Researcher: The target is a bacterial DUF4258 domain-containing protein, possibly just one domain of it. The site spans several strands, neighboring loops and a little helix, and the binder is a nanobody.

Target sequence: MNFRISQHALDEIQRRAIPFNLLKSVLEKPQQIIPEKNGRHAYQSQVDFGSGKFFLLRAIVADDNDPAVVVTVYRTRKIKKYWKTL

Starting nanobody: EVQLVESGGGVVQPGGSLRLSCAASGFTRSNGPRYWYRQAAGIERELIARISPSGDTLYVDSVKGRFTISRDNSENTMYLQMNSLRAEDTGLYYCAKKADPDRDKGDYIWGQGTLVTVSS

Computed backbone of the complex, before any changes:
């Protein structure tokens, strides 16, 4: 699926130093896709940014467009808040 | 008014296959994407597969390579082919679409769900 990255998301990616390979992995192989407000979805995966500690990398996607639009991207240690367990 | 009806759920052993169908009834001119969701007991629904009007597909990683979403040319029926089923795939499966485009963002039309049980 093709993605366009919004200017806001680009700024957040740079500000937060999110590696492109990790963002690409979440967009192409999301571990979970969670409904969000306004018909958007959070594409999310638990990832190791290189420290041995896992963060949740979340990309908020407006996927009712073609191409889908990445609205924002962030990482968080609050995994239990966002991670849906089976 | 558009209604969605899922069918094809059932009991199957691990490694087995099922094909789910989602039939749309009523008139629709929506060109929006179509979705399959899964809900395991005690968990909120998660999106597992999406197909765009252009035919582009997306899957959550846990089903990629095992499940295939497709639709017919009329866009009235959509399918989920589920292969290599695992116990963790047990749940209630819903199809969904965005409501007609009268600028109701966030509104979805849901089916009633069809139960898939994977047990040995």
């Amino acid at each position: 699926m093709n993605f366009r990255i919004s200017q806001h998301a680009l700024d957040e990616i740079q500000r937060r130093a999110i590696p492109f390979n990790l963002l690409k992995s979440v967009l192409e192989k999301p571990q979970q896709i969670i409904p969000e407000k306004n018909g958007r979805h959070a594409y999310q995966s638990q990832v190791d940014f290189g420290s041995g500690k896992f963060f949740l990398l979340r990309a908020i996607v407006a996927d009712d467009n073609d191409p889908a639009v990445v609205v924002t991207v962030y990482r968080t240690r609050k995994i239990k808040k966002y991670w849906k367990t089976l | 008014e558009v209604q969605l009806v899922e069918s094809g759920g059932g009991v199957v052993q691990p490694g087995g296959s099922l094909r789910l169908s989602c039939a749309a009834s009523g008139f629709t001119r929506s060109n929006g994407p179509r979705y399959w969701y899964r809900q395991a007991a005690g968990i909120e629904r998660e999106l597992i597969a999406r197909i765009s009007p252009s035919g582009d597909t997306l899957y959550v990683d846990s089903v990629k390579g095992r499940f295939t979403i497709s639709r017919d040319n009329s866009e009235n029926t959509m399918y989920l082919q589920m292969n290599s089923l695992r116990a963790e795939d047990t749940g209630l499966y819903y199809c969904a679409k965005k409501a007609d485009p009268d600028r109701d963002k966030g509104d979805y039309i849901w089916g009633q769900g069809t139960l898939v049980t994977v047990s040995s």

How do they meet?

Modeller: Every structure and binding effect described here is predicted by computation, with none measured experimentally. The binder's framework lies along the target's strands, with binder L47 pairing backbones with target I33. CDR2 reaches target M1 and Y43, and all three CDRs approach an acidic target loop carrying D63, D64 and D66. Each design is made from and compared with the incumbent, the best so far.

Researcher: What comes of R103→D, G106→S and Y108→R in CDR3?

Modeller: The calculation disfavors that design. At the start, binder Y108 hydrogen-bonds to the backbone of target G39, which binder G106 only grazes, while R103 has no lasting contact. The variant cannot be placed reliably, so its contacts are unknown and no single swap can be blamed.

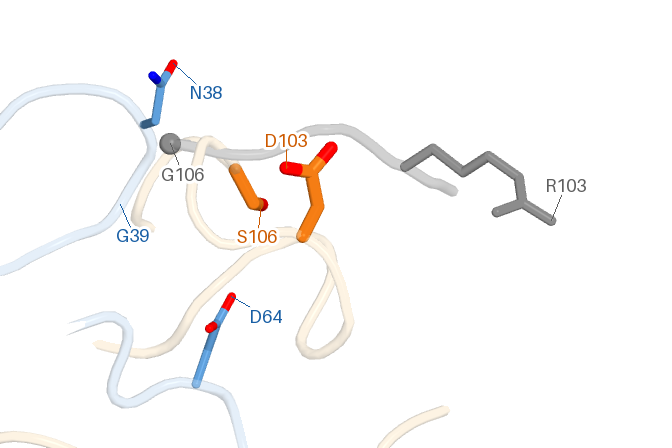
R103→D and G106→S are overlaid on the incumbent's pose, with old side chains gray, new ones orange, and target N38, G39 and D64 blue. These views use one predicted model apiece and draw its polar contacts as dashes; the discussion ignores those that don't recur across predictions.

Researcher: What about R50→Y, S54→Y and K98→V?

Modeller: They are disfavored too. Binder R50 rests against target M1 and D63 and hydrogen-bonds to the D63 backbone. Binder S54 hydrogen-bonds to target D66, and binder K98 forms a salt bridge with target D64. No dependable pose emerges, but removing positive charge beside an acidic loop is a plausible cost.

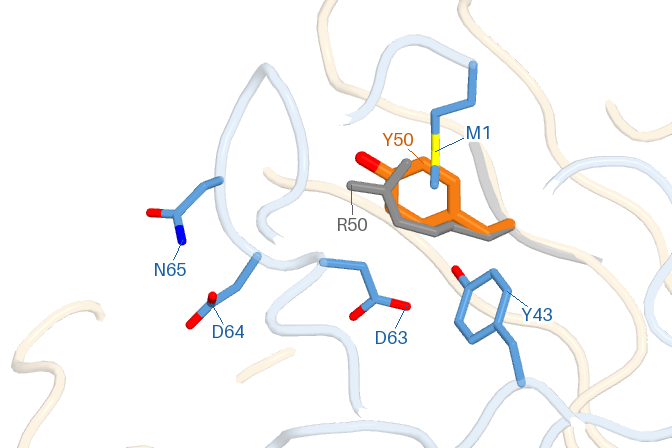
R50→Y is overlaid on the incumbent's pose near target M1, Y43 and D63.

Researcher: And Y59→I alone?

Modeller: It is disfavored relative to the start. This CDR2 tyrosine only brushes target P30, and the variant's placement is uncertain, so contacts don't explain the result. The ring might support the nanobody's own structure.

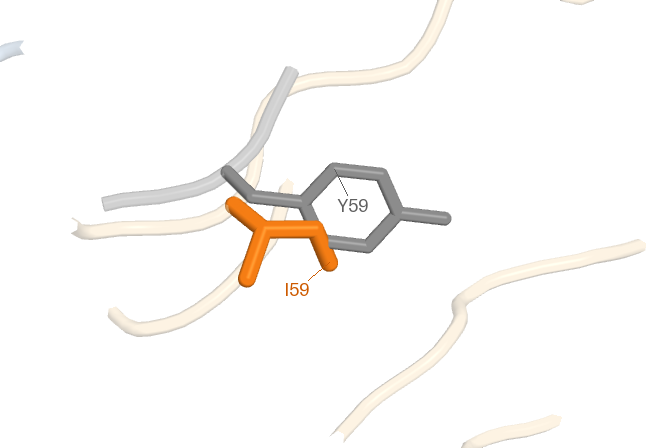
Y59→I is shown with no target residue near enough to draw.

Researcher: How do T57→Q, L58→P and G106→S fare?

Modeller: The calculation disfavors them. Binder T57 and G106 hardly reach the target, whereas L58 in CDR2 nestles against target M1 and Y43. Proline shortens that hydrophobic reach and constrains the backbone, making it a reasonable suspect, though there is no trustworthy pose to check.

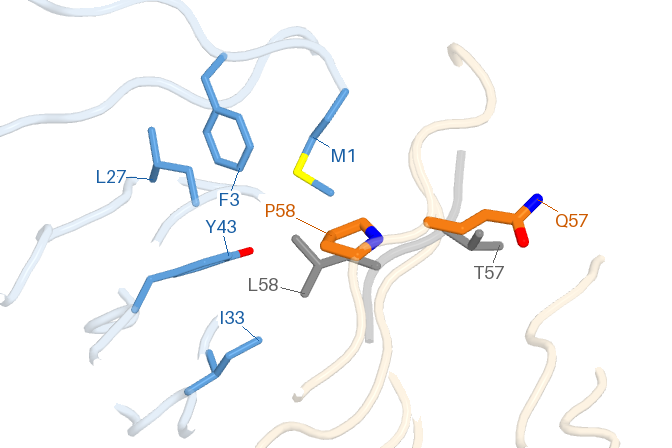
L58→P and T57→Q appear with target M1, F3, I33 and Y43.

Researcher: Suppose CDR2 takes R50→N, S54→N and L58→Y.

Modeller: That design is disfavored, and the start remains the incumbent. The new contacts are unresolved. Asparagine lacks the charge and length that binder R50 brings to target D63, and tyrosine may be too bulky for leucine's place beside target M1 and Y43.

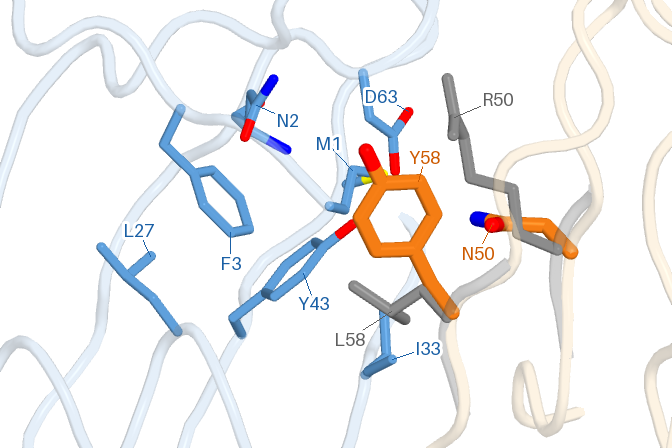
R50→N and L58→Y are overlaid on the incumbent's pose among target M1, I33, Y43 and D63.

Researcher: What happens with T57→N, L58→I and G106→K?

Modeller: This design is strongly favored by the calculation and becomes the incumbent. Binder I58 keeps the packing against target M1 and Y43 and adds F3. Binder N57 only skims target M1, as threonine does, and binder K106 finds no steady partner.

Nearby, binder D56 now packs against target M1 and hydrogen-bonds to the backbone of target N2. The backbone of binder S54 gains a hydrogen bond to target D66, while binder R50 leaves target M1. A closer fit of CDR2 around the target's N-terminus may explain the gain, but no swap is isolated.

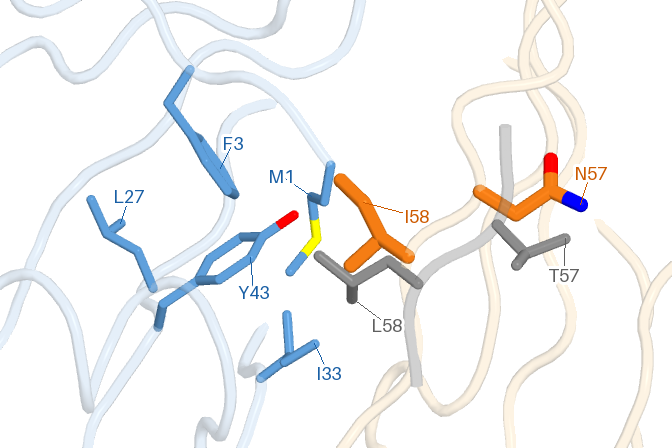
L58→I and T57→N appear beside target M1, F3, I33 and Y43.

Researcher: From there, what about I58→P, Y59→Q and D107→G?

Modeller: They are heavily disfavored. In the incumbent, binder I58 meets target M1, F3 and Y43, and binder Y59 lightly touches target P30 and I33. Binder D107 in CDR3 lies against target N38 and G39, hydrogen-bonding to their backbone. The variant has no reliable pose, perhaps because both CDRs lose support at once.

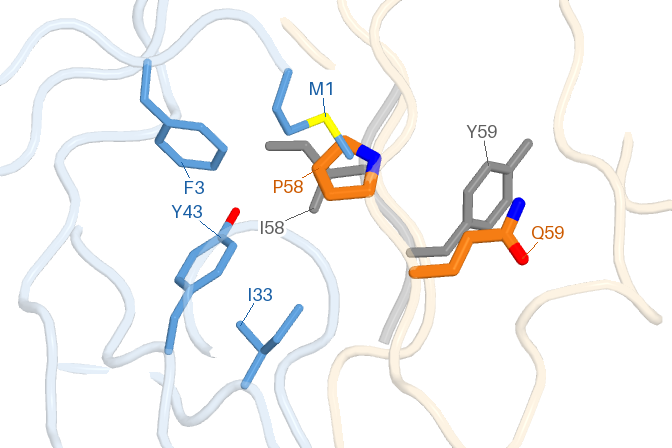
I58→P and Y59→Q are shown with target M1, F3, I33 and Y43.

Researcher: And I58→L, K106→G and Y108→R?

Modeller: The calculation favors this design, so it takes over, carrying N57 forward. Binder Y108 packs against target G39 and H41. Its replacement gives up H41, keeps the packing and backbone hydrogen bond at G39, and adds a salt bridge to target D63. The restored binder L58 trades target F3 for I33, and position 106 still has no steady contact.

Elsewhere, binder Y35 shifts its hydrogen bond from the side chain of target D63 to its backbone, and binder R50 regains target M1. The recently gained hydrogen bonds from binder S54 and D56 disappear. Charge pairing is an appealing explanation, but the swaps come together, and Y108→R is also part of the disfavored design with R103→D and G106→S. Context seems to matter.

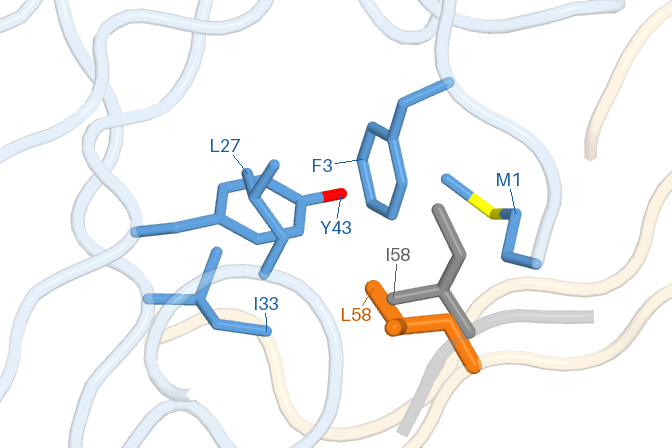
I58→L is shown among target M1, F3, L27, I33 and Y43.

Researcher: How about Y35→G, K98→P and R108→K?

Modeller: That combination is strongly disfavored. Glycine removes the CDR1 ring that lies against target H41 and bonds to the D63 backbone. Proline replaces a CDR3 lysine resting on target D64. Lysine at binder position 108 keeps the charge but lacks arginine's broad hydrogen-bonding group. With the pose unresolved, any of these could matter.

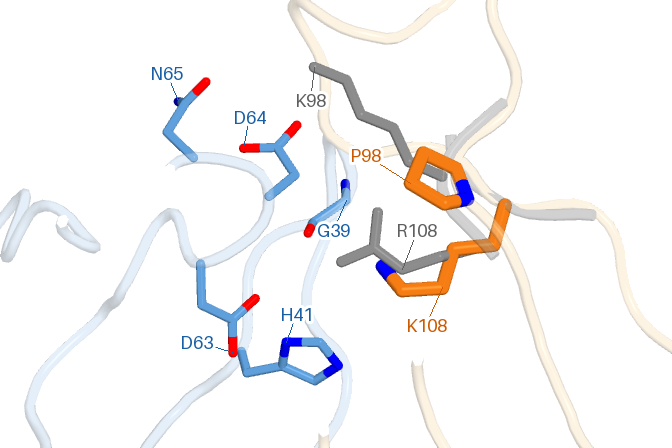
R108→K and K98→P are overlaid on the incumbent's pose by target G39, H41, D63 and D64.

Researcher: What do L58→V, D107→A and R108→W do?

Modeller: The calculation disfavors them by a wide margin. Valine may fall short of target M1, I33 and Y43, where leucine sits. In CDR3, alanine removes a polar side chain beside target N38 and G39, and tryptophan cannot form a salt bridge with target D63. These are inferences, since the variant settles into no clear position.

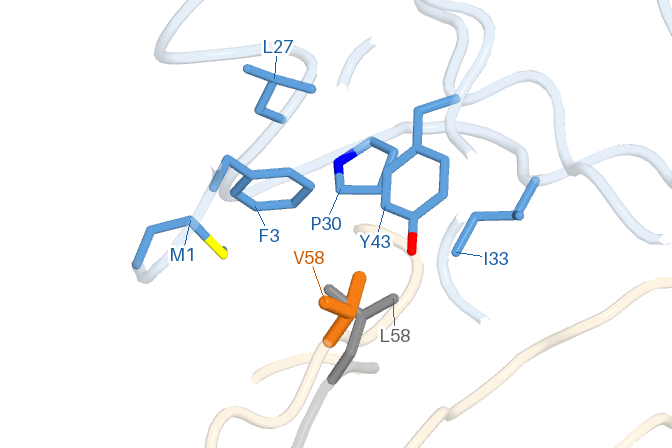
L58→V appears with target M1, F3, I33 and Y43.

Researcher: Consider Y35→R, Y59→D and R108→Q.

Modeller: They are strongly disfavored as well. The binder loses its aromatic ring against target H41 and the charge paired with target D63, while an acid replaces the tyrosine grazing target P30. The new contacts are uncertain, but an arginine at binder position 35 apparently doesn't compensate.

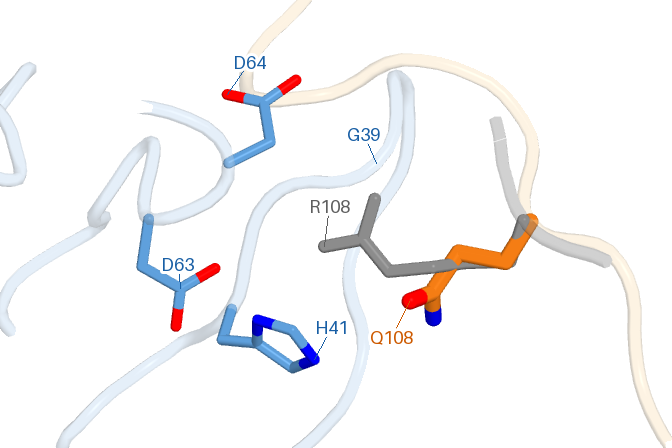
R108→Q is overlaid on the incumbent's pose beside target G39, H41, D63 and D64.

Researcher: What about P33→N, R50→Y and S52→K?

Modeller: This design is sharply disfavored. Binder P33 in CDR1 leans on target D64. Binder R50 packs against target M1 and D63 and bonds to the backbones of D63 and N65, which tyrosine may be unable to reproduce. Binder S52 just reaches target D66, so lysine looks attractive by charge, yet the combination yields no convincing pose.

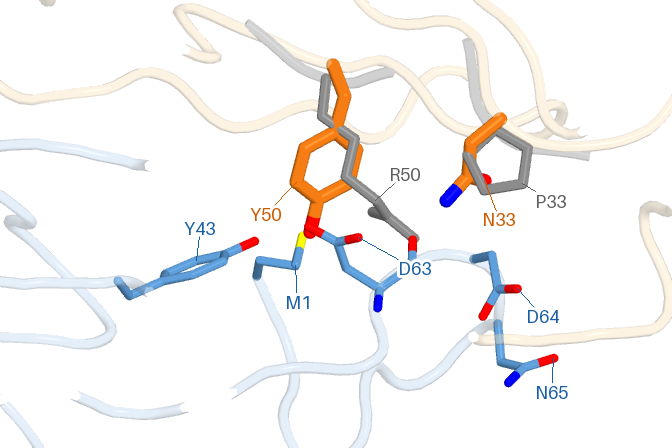
R50→Y and P33→N are overlaid on the incumbent's pose near target M1, D63, D64 and N65.

Researcher: And S52→Y, K98→Y and R108→N?

Modeller: The calculation heavily disfavors them, and the incumbent stays. CDR3 loses the positive side chains facing target D63 and D64, and a large ring replaces the small serine near target D66. Poorer charge matching or crowding could be responsible, though the variant's contacts are undetermined.

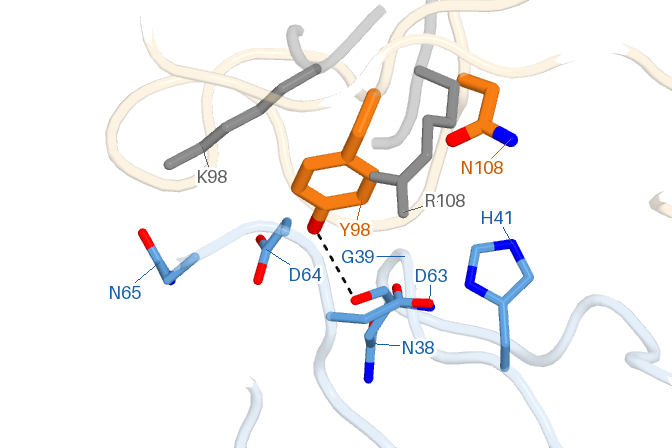
K98→Y and R108→N are shown with target G39, D63, D64 and N65.

Researcher: What does S52→G do by itself?

Modeller: It is favored by the calculation and joins the incumbent. Glycine, like serine, only grazes target D66, so the differences lie elsewhere. Binder P53 now packs against target D66, binder Y35 gains a hydrogen bond to the side chain of target D63, and binder R108 adds a salt bridge to target D64. Binder R50 loses its bond to the backbone of target N65. This swap earns the credit alone, perhaps because a smaller, more flexible residue lets the binder settle against the acidic loop.

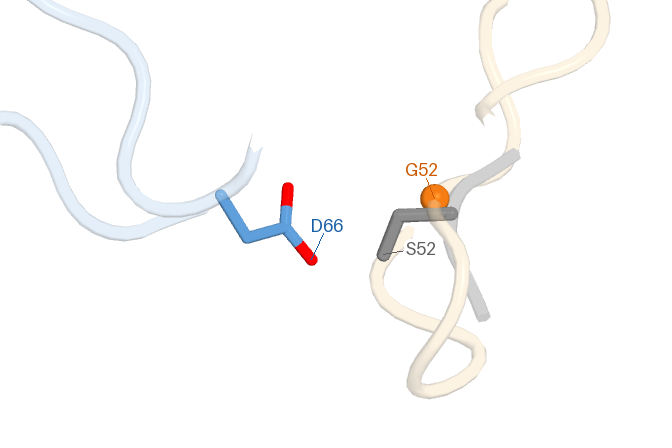
S52→G is shown beside target D66.

Researcher: How do P33→R, Y59→P and R108→A compare?

Modeller: They are disfavored by a large margin. Alanine cannot keep binder R108's salt bridges to target D63 and D64, and a long arginine replaces the compact proline against target D64. Binder Y59 has only faint contact with target P30 and I33, but proline there could distort the backbone. No pose is firm enough to separate these possibilities.

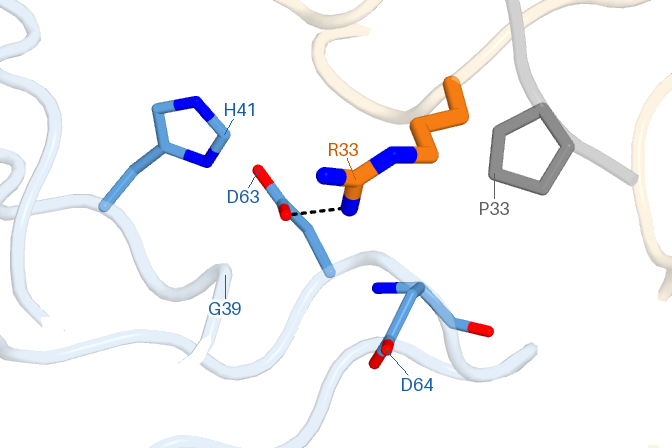
P33→R appears near target G39, H41, D63 and D64.

Researcher: And Y35→H, N57→Y and Y59→M?

Modeller: The calculation strongly disfavors that design. Binder Y35 lies against target H41 and hydrogen-bonds to target D63 and D64, a span the shorter histidine may not cover. Binder N57 and Y59 make only glancing contacts, but with no secure placement for the variant, their swaps cannot be cleared.

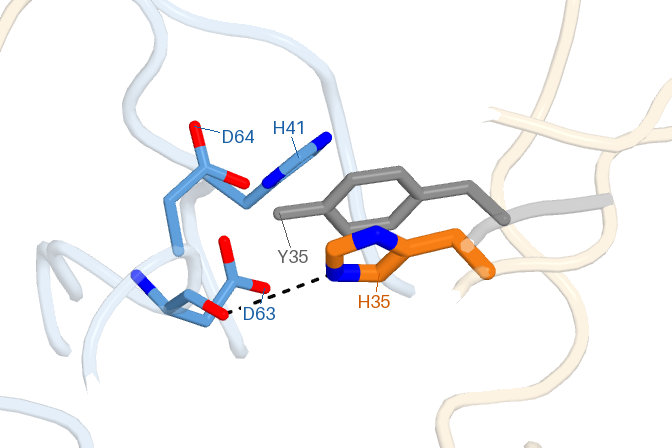
Y35→H is shown with target H41, D63 and D64.

Researcher: Which design ranks highest overall?

Modeller: The one differing from the start by S52→G, T57→N and Y108→R. It is strongly favored over the start, and its interface is predicted with moderate confidence.

Its sequence: EVQLVESGGGVVQPGGSLRLSCAASGFTRSNGPRYWYRQAAGIERELIARIGPSGDNLYVDSVKGRFTISRDNSENTMYLQMNSLRAEDTGLYYCAKKADPDRDKGDRIWGQGTLVTVSS

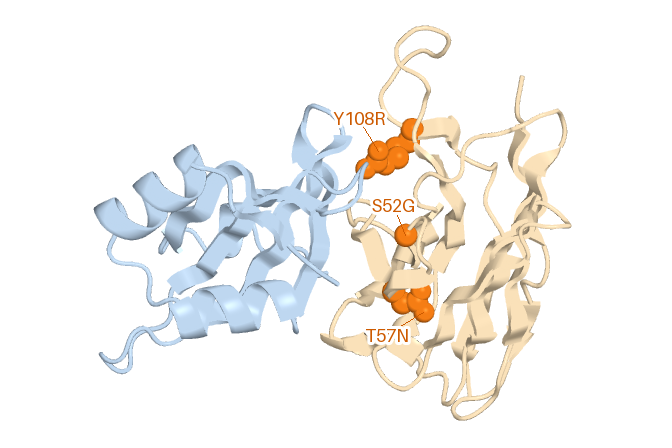
The whole complex has the target in pale blue and the binder in pale orange, with side chains that differ from the start as orange spheres.

Researcher: So what does this target want from a binder?

Modeller: In the modelled complex, the framework supplies a broad base. Binder L47 and V60 cover the target strand around I33, and binder Y37 meets target P35 and H41. Binder D61 and K64 bond to the target backbone at P30 and E28, binder I43 rests on the target's C-terminal tail, and binder E44 pairs with target K84. No swap tests these positions.

In the CDRs, the predictions favor long, positive side chains at binder positions 50, 98 and 108, facing the acidic loop. Around them they favor tyrosine at 35 to span target H41 and that loop, compact proline at 33, glycine at 52, and aspartate at 107 beside target N38 and G39. Leucine or isoleucine at binder position 58 suits the hydrophobic patch at target M1 and Y43. Binder N57 appears in every favored design, though its own contribution is unknown.

The predictions argue for keeping binder Y59 despite its slight contact. With less certainty, because the swaps come in groups, they also argue against proline at 58, replacing the tyrosine at 35, and stripping positive charge from the side chains that face the acidic loop.